The chemical problem posed by this antitoxin from Chromatiaceae was a mixed surface. Positively charged arginines and backbone groups available for hydrogen bonding lay beside the nonpolar faces of a tryptophan, an alanine, a tyrosine and a proline. An antibody Fv had to accommodate both within one footprint.

Target sequence: MTNWHERISVDEKILVGKPAIRGTRIAVDQIMDRLADGWTTEQILSAYPRLTREDVLAAIRFVTEVFREEDYVAIDKVRA

Starting Fv: VH: EVKLQESGAELVKPGASVKLSCKASGYTFTDYEIDWVKQRPGQGLEWIGNIILFKNKINYNEKFKNKATLTVDTSSSTAYMQLSSLTSDDSAVYYCARRSYSDDDDEELGFEFWGQGTSVTVSS VL: DIVMTQSQKFMSTSVGDRVSITCKASQNVKDYLSWYQQKPGKSPKPLIYWASNRFTGVPDRFTGSRSGTDFTLTISNVQSEDLADYFCEQRGSGPWTFGAGTKLELK

Predicted complex (target, then binder):
């Protein structure tokens, strides 16, 4: 099981604070967009040689956990 | 200024080994990779392999895995390629090259920087 | 391995002409196709990355394009200094592979 906490960082000086792979300018959402466009992990690693396979897995885990915990609450806040 | 300085021409006998060097300057050596490329006279280019310093990983083209050995000396910012069991087919110019990366998102751009080439001649 | 085919080994042209050099990949390499120029006795010089983007300092008469697995380097208004070998390279899938090259010559 990939632990995303060690691999993903948020730094306001990097991509205006978007979640990115630690030590790079490669955004989590960029990795997700590549996967959604049908890229294989190997194609992603060829285009972004600073990534590891574990970084790609961490990006997936991060998005899944954020989706489960936060987004539904934010959507409901406009009811009043 | 990024610069890759390769070692001088080699004249060697069949069956011998040779070790070529590529000294890098003008950038942080360990943040990049060094690729090696073979060019025979009148023929195309062949990728031999690379050493990816920021991953501590060496990749070989399967065609060359029993011919070439890639190493580095980070203290001198120098990459090496040893060619073993030389035959006339190994007579070529050998380049080292480094790719560049987008400042925006670290996407790789291709081989922007090339050494001047090292000519290896294997005489029978 | 992905085979990069440059079907024309030689192309003859005149100064001021427009020429197109083609390169076909045996498999989908996305946009990870570069073009290089090489003059006799010199190392390769980068021209194009990501199929259509010029490296810094490359004149705008050099343009790259892609249609699926077919890639084209177009040189408009050919100059005498453009007479060289031109080859493509793919980095969509390892090992990285090169086309055999197209030599541009004067008529």
């Amino acid at each position: 099981m990939t632990n995303w906490h060690e691999r993903i960082s948020v730094d306001e000086k990097i991509l205006v604070g978007k979640p990115a792979i630690r030590g790079t300018r490669i955004a989590v959402d960029q990795i997700m967009d590549r996967l959604a466009d049908g890229w294989t992990t190997e194609q992603i690693l060829s285009a972004y040689p600073r990534l590891t396979r574990e970084d790609v897995l961490a990006a997936i885990r991060f998005v899944t956990e954020v989706f489960r915990e936060e987004d539904y609450v934010a959507i409901d806040k406009v009811r009043a | 200024e990024v610069k890759l300085q390769e070692s001088g021409a080699e004249l060697v006998k069949p069956g011998a080994s040779v070790k070529l060097s590529c000294k890098a300057s003008g950038y942080t050596f360990t943040d990049y990779e060094i690729d090696w490329v073979k060019q025979r006279p009148g023929q195309g280019l062949e990728w031999i392999g690379n050493i990816i310093l920021f991953k501590n990983k060496i990749n070989y083209n399967e065609k060359f895995k029993n011919k070439a050995t890639l190493t580095v000396d980070t203290s001198s910012s120098t990459a090496y390629m040893q060619l073993s069991s030389l035959t006339s087919d190994d007579s070529a110019v050998y380049y080292c090259a480094r790719r560049s990366y987008s400042d925006d998102d670290d996407e790789e751009l291709g081989f922007e920087f090339w050494g001047q080439g090292t000519s290896v001649t294997v005489s029978s | 391995d992905i085979v990069m085919t440059q079907s024309q080994k030689f192309m003859s042209t005149s100064v001021g002409d427009r020429v197109s050099i083609t390169c076909k990949a045996s498999q989908n390499v996305k946009d990870y196709l570069s073009w290089y120029q090489q003059k006799p006795g010199k190392s390769p010089k980068p021209l194009i990355y990501w199929a259509s983007n010029r490296f810094t300092g490359v004149p705008d008469r050099f343009t790259g394009s892609r249609s699926g697995t077919d890639f084209t380097l177009t040189i408009s208004n050919v100059q005498s200094e453009d007479l060289a070998d031109y080859f493509c390279e793919q980095r969509g899938s390892g090992p990285w592979t090169f086309g055999a090259g197209t030599k541009l010559e004067l008529k």

All complexes here were modeled, and every binding outcome was a prediction rather than a measurement. Residues were numbered sequentially along each chain, not by an antibody scheme. Each variant was built on and compared with the template, the leading design at that point.

## Variant 1: heavy-chain 54

Heavy-chain F54->M replaced a CDR-H2 ring that rested against target P49 and R50. Predicted affinity decreased sharply, and no reliable binding orientation emerged. Flexible methionine may have been a poor stand-in for a flat aromatic surface.

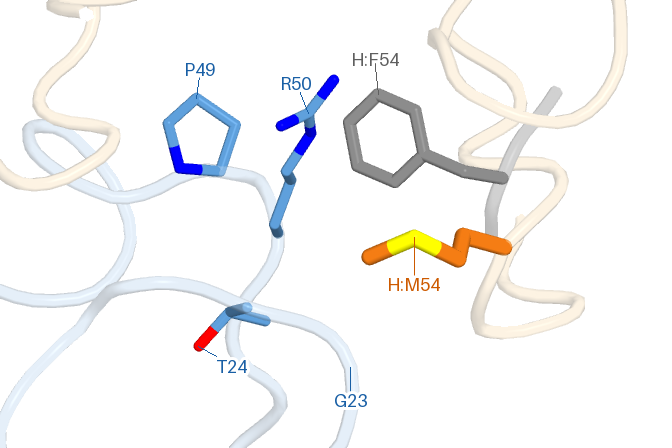
Heavy-chain F54->M near target P49 and R50, with the old side chain gray, the new one orange and target residues blue. Dashes in these pictures mark polar contacts in a single prediction; only those that persist from model to model count as bonds in the text.

## Variant 2: heavy-chain 107

Heavy-chain E107->L removed a CDR-H3 glutamate that formed a salt bridge with target R34 and lay against A47 and Y48. Predicted affinity increased, and this variant became the template. Leucine kept both packing partners, while light-chain W50 gained contact with target W39 and A47. Nonpolar packing apparently outweighed the lost charge pair.

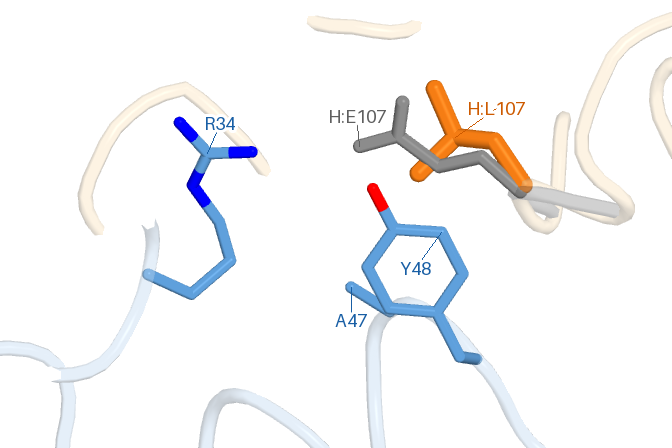
Heavy-chain E107->L with target R34, A47 and Y48.

## Variant 3: heavy-chain 106, light-chain 32

Heavy-chain D106->M accompanied light-chain Y32->V. The aspartate had hydrogen-bonded to target R25's backbone and touched I26; the tyrosine had bonded to target S46's backbone and covered S46 and A47. The pair was expected to reduce affinity. Methionine met target R50 and valine met W39 instead. Both hydrogen bonds disappeared, as did one from heavy-chain D103 to target R25, plausibly explaining the decline.

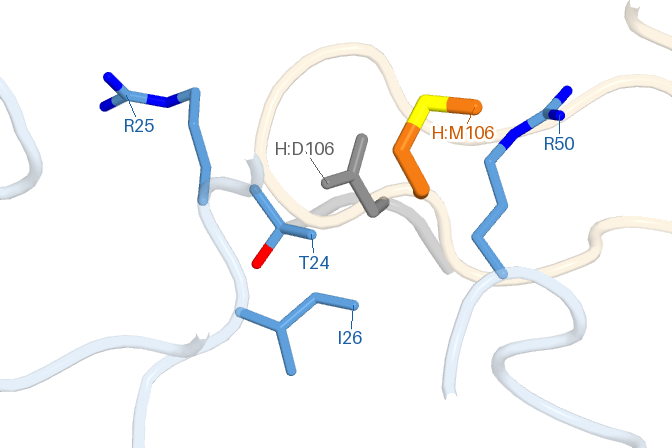
Heavy-chain D106->M with target R25, I26 and R50.

## Variant 4: light-chain 91

Light-chain R91->S shortened a CDR-L3 residue that only grazed target S46. A large decrease in predicted affinity followed, and the model could not place the Fv confidently. So slight a contact did not explain this; the arginine may have supported neighboring loops.

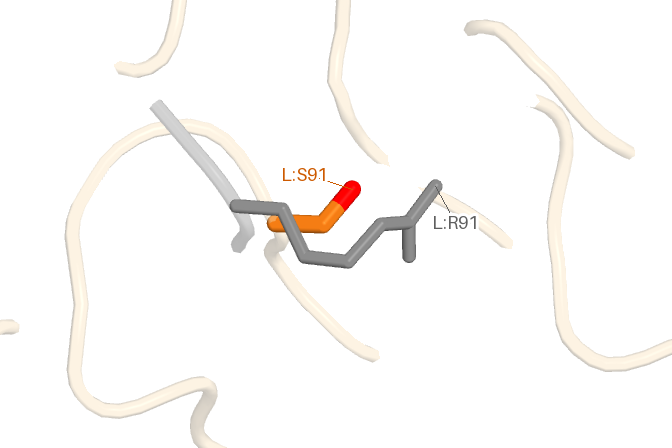
Light-chain R91->S, with no target residue close enough to draw.

## Variant 5: heavy-chain 101 and 105

Heavy-chain Y101->Q and D105->Q altered a ring lying on target P49 and R50 and an acid skirting R25, I26, Q30 and Y48. Together they were expected to reduce affinity greatly. The old contacts persisted, and heavy-chain Q101 even added a hydrogen bond to target R50. Losing aromatic surface, negative charge or both may have cost more.

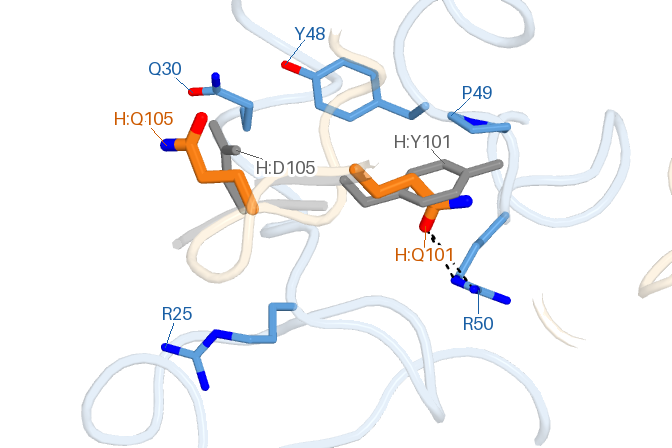
Heavy-chain Y101->Q and D105->Q with target R25, Q30, P49 and R50.

## Variant 6: heavy-chain 55 and 101

Heavy-chain K55->L and Y101->L replaced, respectively, a hydrogen-bond donor to the backbone of target P49 and L51 and the ring against P49 and R50. Predicted affinity decreased steeply, leaving no dependable pose. Leucine offered neither a side-chain donor nor a flat face, and either loss could have mattered.

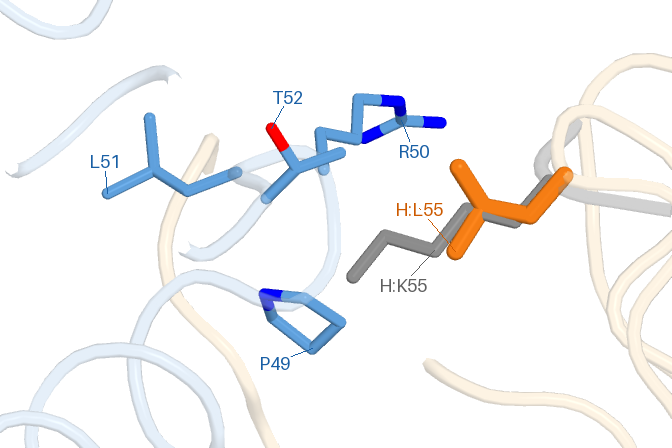
Heavy-chain K55->L, laid onto the template's pose, with target P49, R50, L51 and T52.

## Variant 7: light-chain 30 and 91

Light-chain K30->F, at a lysine lying along target W39 and Q43, was combined with R91->S at the edge of target S46. This was expected to reduce affinity severely, and the complex was again uncertain. Because R91->S alone had done likewise, little could be inferred about phenylalanine.

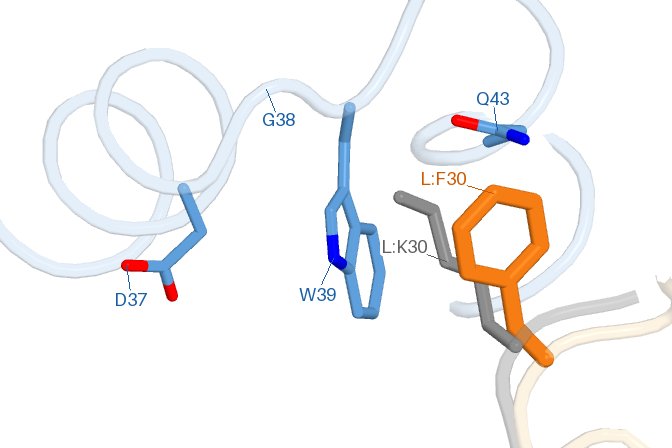
Light-chain K30->F with target W39 and Q43.

## Variant 8: heavy-chain 32 and 54

Heavy-chain Y32->E changed a residue that brushed target R50, while F54->L replaced the ring on P49 and R50. Predicted affinity decreased substantially. Glutamate formed a salt bridge with target R50, but leucine found no stable partner and heavy-chain D31 lost its bond to that arginine. As in variant 1, the missing ring was a plausible cause, though not isolated here.

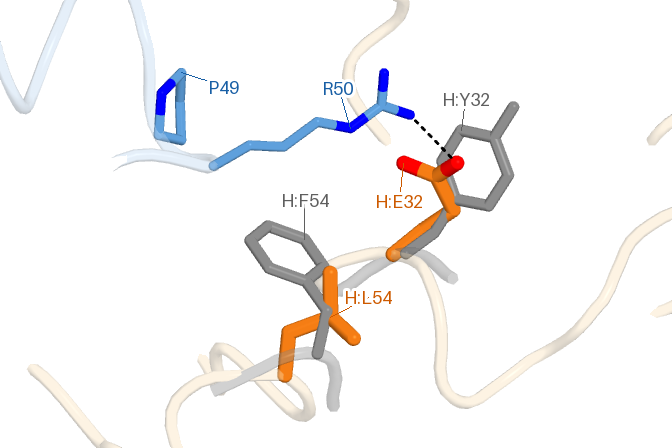
Heavy-chain F54->L and Y32->E with target P49 and R50.

## Variant 9: heavy-chain 106 and 108

Heavy-chain D106->F and E108->P affected two CDR-H3 acids. The first bonded to target R25's backbone and touched I26; the second made a backbone-to-backbone hydrogen bond with target A47 and touched P49. The expected reduction in affinity was large, with no convincing pose. Phenylalanine lacked the carboxylate and proline the backbone NH, so both bonds were probably at risk.

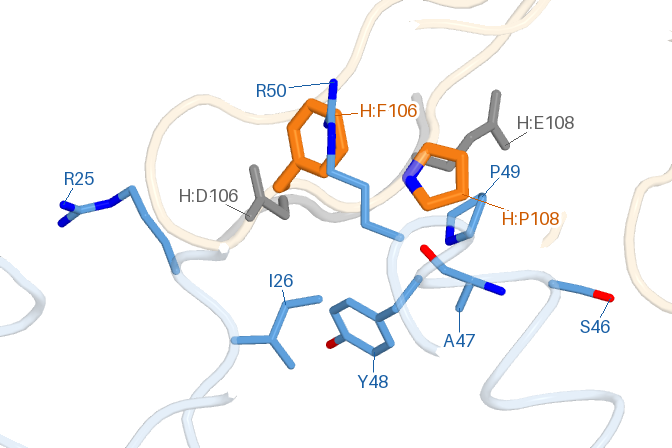
Heavy-chain D106->F and E108->P, laid onto the template's pose, with target R25, I26, A47 and P49.

## Variant 10: heavy-chain 99

Heavy-chain R99->F replaced a residue without lasting target contact. Predicted affinity decreased. Phenylalanine made no steady contact either, and heavy-chain E108 gained packing against target A47, so the contacts left the decline unexplained.

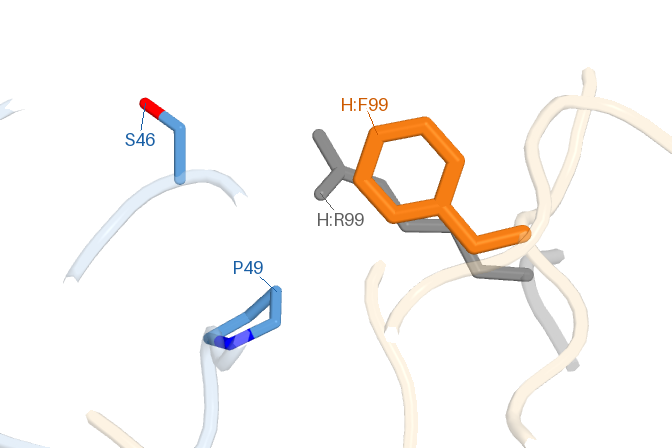
Heavy-chain R99->F with target S46 and P49.

## Variant 11: heavy-chain 108, light-chain 91

Heavy-chain E108->A trimmed the residue engaging target A47 and P49, alongside light-chain R91->S on the fringe of target S46. Predicted affinity was essentially unchanged, and the template stayed. Alanine preserved the backbone bond and the packing, suggesting that neither required glutamate. It also seemed to offset the penalty of R91->S, perhaps by removing an acid that the arginine had balanced.

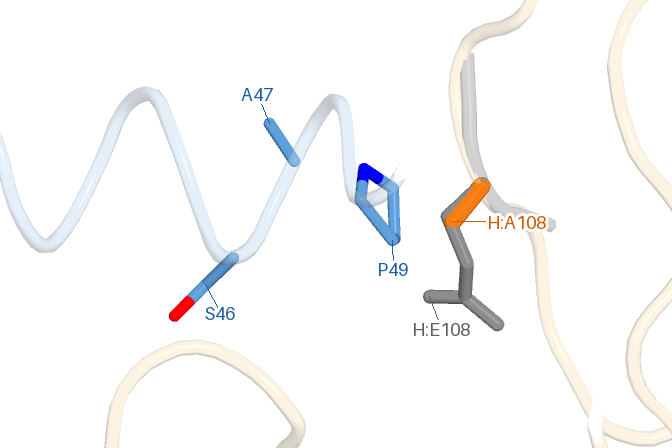
Heavy-chain E108->A with target S46, A47 and P49.

## Variant 12: heavy-chain 31

Heavy-chain D31->S altered a CDR-H1 residue whose backbone hydrogen-bonded to target R50. Predicted affinity held about level, so the substitution was not kept. Serine made the same bond, consistent with an interaction largely independent of the side chain.

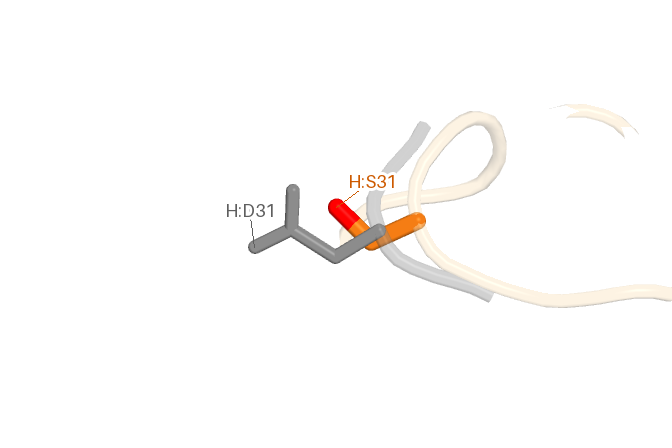
Heavy-chain D31->S, with no target residue close enough to draw.

## Variant 13: heavy-chain 107

Heavy-chain L107->F enlarged the side chain against target A47 and Y48. It was expected to reduce affinity markedly. Phenylalanine touched the same residues, so the contacts gave no explanation; its rigid bulk may have fitted less well than leucine.

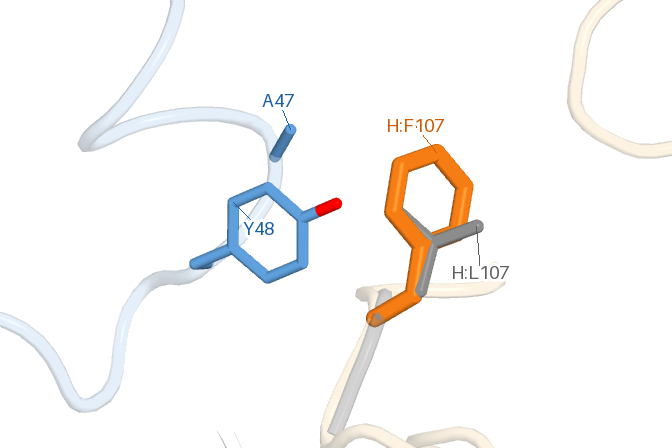
Heavy-chain L107->F with target A47 and Y48.

## Variant 14: light-chain 30 and 32

Light-chain K30->I and Y32->M changed the lysine on target W39 and Q43 and the tyrosine that covered S46 and A47 while bonding to S46's backbone. The pair was expected to enhance affinity and entered the template. Both positions kept their packing partners, the hydrogen bond disappeared, and heavy-chain D106 gained contact with target R50. Uncharged, nonpolar side chains probably suited this patch, although neither substitution was tested alone.

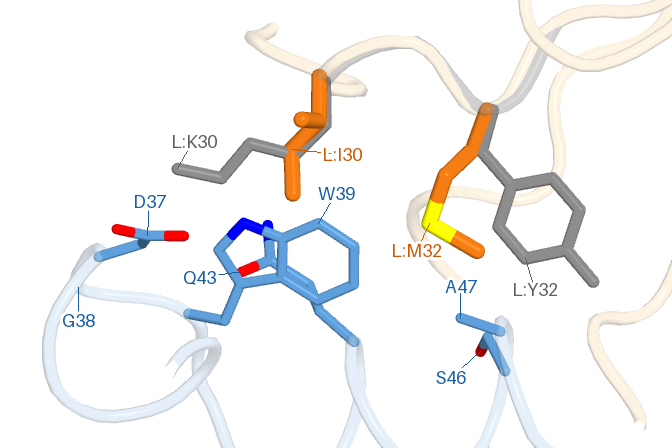
Light-chain K30->I and Y32->M with target W39, Q43, S46 and A47.

## Variant 15: heavy-chain 106, light-chain 32

Heavy-chain D106->N neutralized an acid that now contacted target R25 and I26 and formed a salt bridge with R50. Light-chain M32->P replaced the methionine on target S46 and A47. Predicted affinity decreased heavily, and no pose was trustworthy. The lost charge, proline's constraint on CDR-L1, or both may have been responsible.

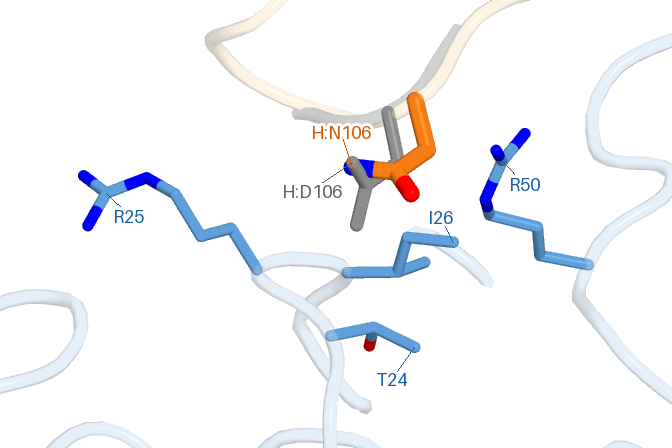
Heavy-chain D106->N with target R25, I26 and R50.

## Variant 16: heavy-chain 52, light-chain 31

Heavy-chain I52->K and light-chain D31->G changed two residues without steady target contacts. Predicted affinity increased, making this the template. The new lysine hydrogen-bonded to target P49's backbone, while heavy-chain K55 gave up its bonds to target P49 and L51. Glycine made no stable contact but may have relaxed the light-chain loops, as light-chain G92 gained a backbone bond to target S46. The two contributions could not be separated.

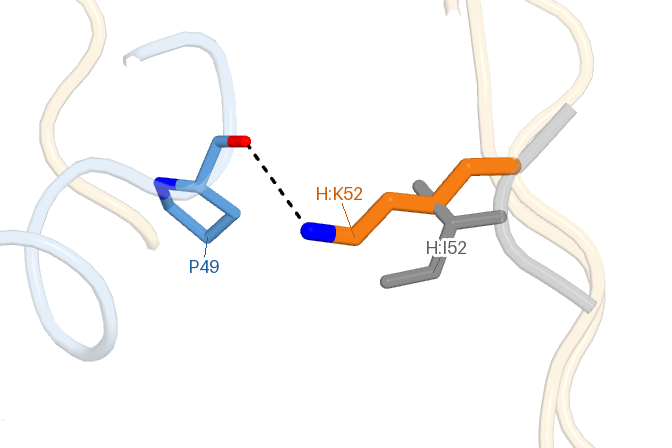
Heavy-chain I52->K with target P49.

## Variant 17: light-chain 91

Light-chain R91->Q removed the charge from the arginine skimming target S46. This was expected to reduce affinity. Glutamine remained just as peripheral, while heavy-chain K55 regained its bonds to the target backbone and left T52. An indirect role for the arginine again seemed likely.

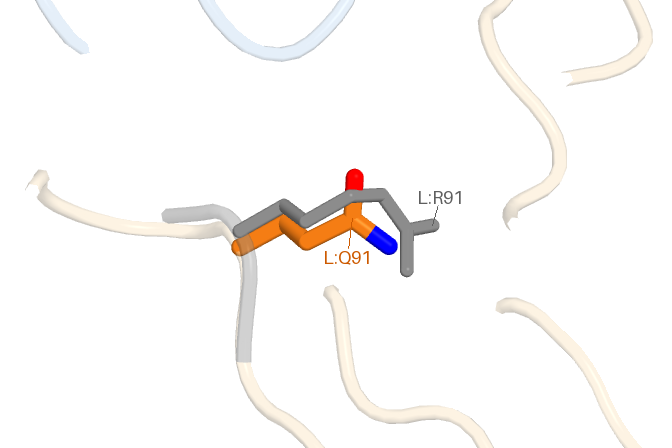
Light-chain R91->Q, with no target residue close enough to draw.

## Variant 18: heavy-chain 31, light-chain 50

Heavy-chain D31->N, at the backbone link to target R50, was paired with light-chain W50->Y, at the CDR-L2 ring against target W39 and A47. Predicted affinity decreased greatly. Asparagine kept the bond, but tyrosine scarcely reached target W39, and light-chain M32 lost contact with target S46. The smaller ring was the likelier cause, though unproven.

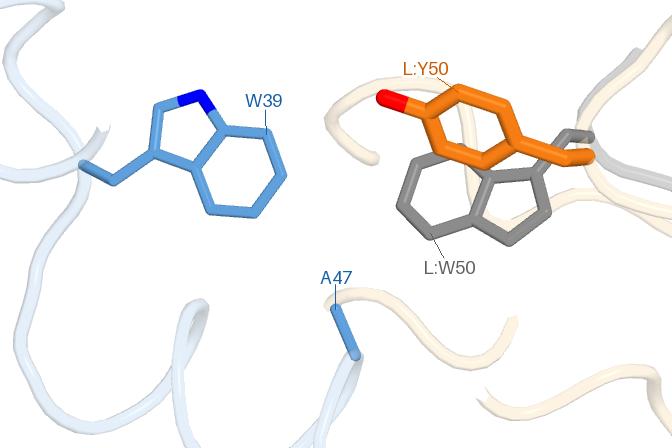
Light-chain W50->Y with target W39 and A47.

## What the target asked of a binder

Variant 16 was the best overall, with a confidently modeled interface and far higher predicted affinity than the start. It carried heavy-chain I52->K and E107->L and light-chain K30->I, D31->G and Y32->M.

Final Fv: VH: EVKLQESGAELVKPGASVKLSCKASGYTFTDYEIDWVKQRPGQGLEWIGNIKLFKNKINYNEKFKNKATLTVDTSSSTAYMQLSSLTSDDSAVYYCARRSYSDDDDLELGFEFWGQGTSVTVSS VL: DIVMTQSQKFMSTSVGDRVSITCKASQNVIGMLSWYQQKPGKSPKPLIYWASNRFTGVPDRFTGSRSGTDFTLTISNVQSEDLADYFCEQRGSGPWTFGAGTKLELK

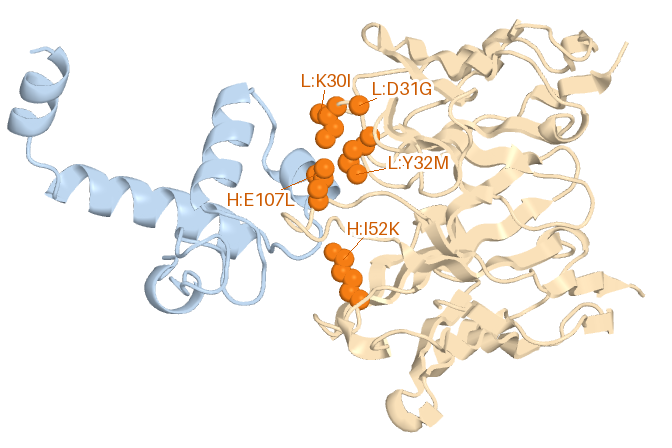
The final complex, with the target pale blue, the binder pale orange and side chains differing from the start as orange spheres.

Across target W39, Q43, S46, A47 and Y48, the predictions favored nonpolar side chains of suitable size: leucine at heavy-chain 107, and isoleucine, methionine and tryptophan at light-chain 30, 32 and 50. Around target P49 and R50, they favored aromatic heavy-chain F54 and Y101, with K52 donating a hydrogen bond to the target backbone. Heavy-chain D106 supplied an acid bridging target R25 and R50, supported by backbone bonds from heavy-chain D103 and D104 to R25. Heavy-chain 31 and 108 also bonded through their backbones and tolerated smaller side chains in the variants tried.

The predictions argued against phenylalanine at heavy-chain 107 and against replacing heavy-chain R99 or light-chain R91 on its own, despite their scant contacts. Variants that removed the interface rings at heavy-chain 54 or 101 or light-chain 50, replaced heavy-chain D106 or introduced proline also fared poorly, although most carried a second substitution. A new salt bridge or hydrogen bond was not by itself a sign of higher predicted affinity.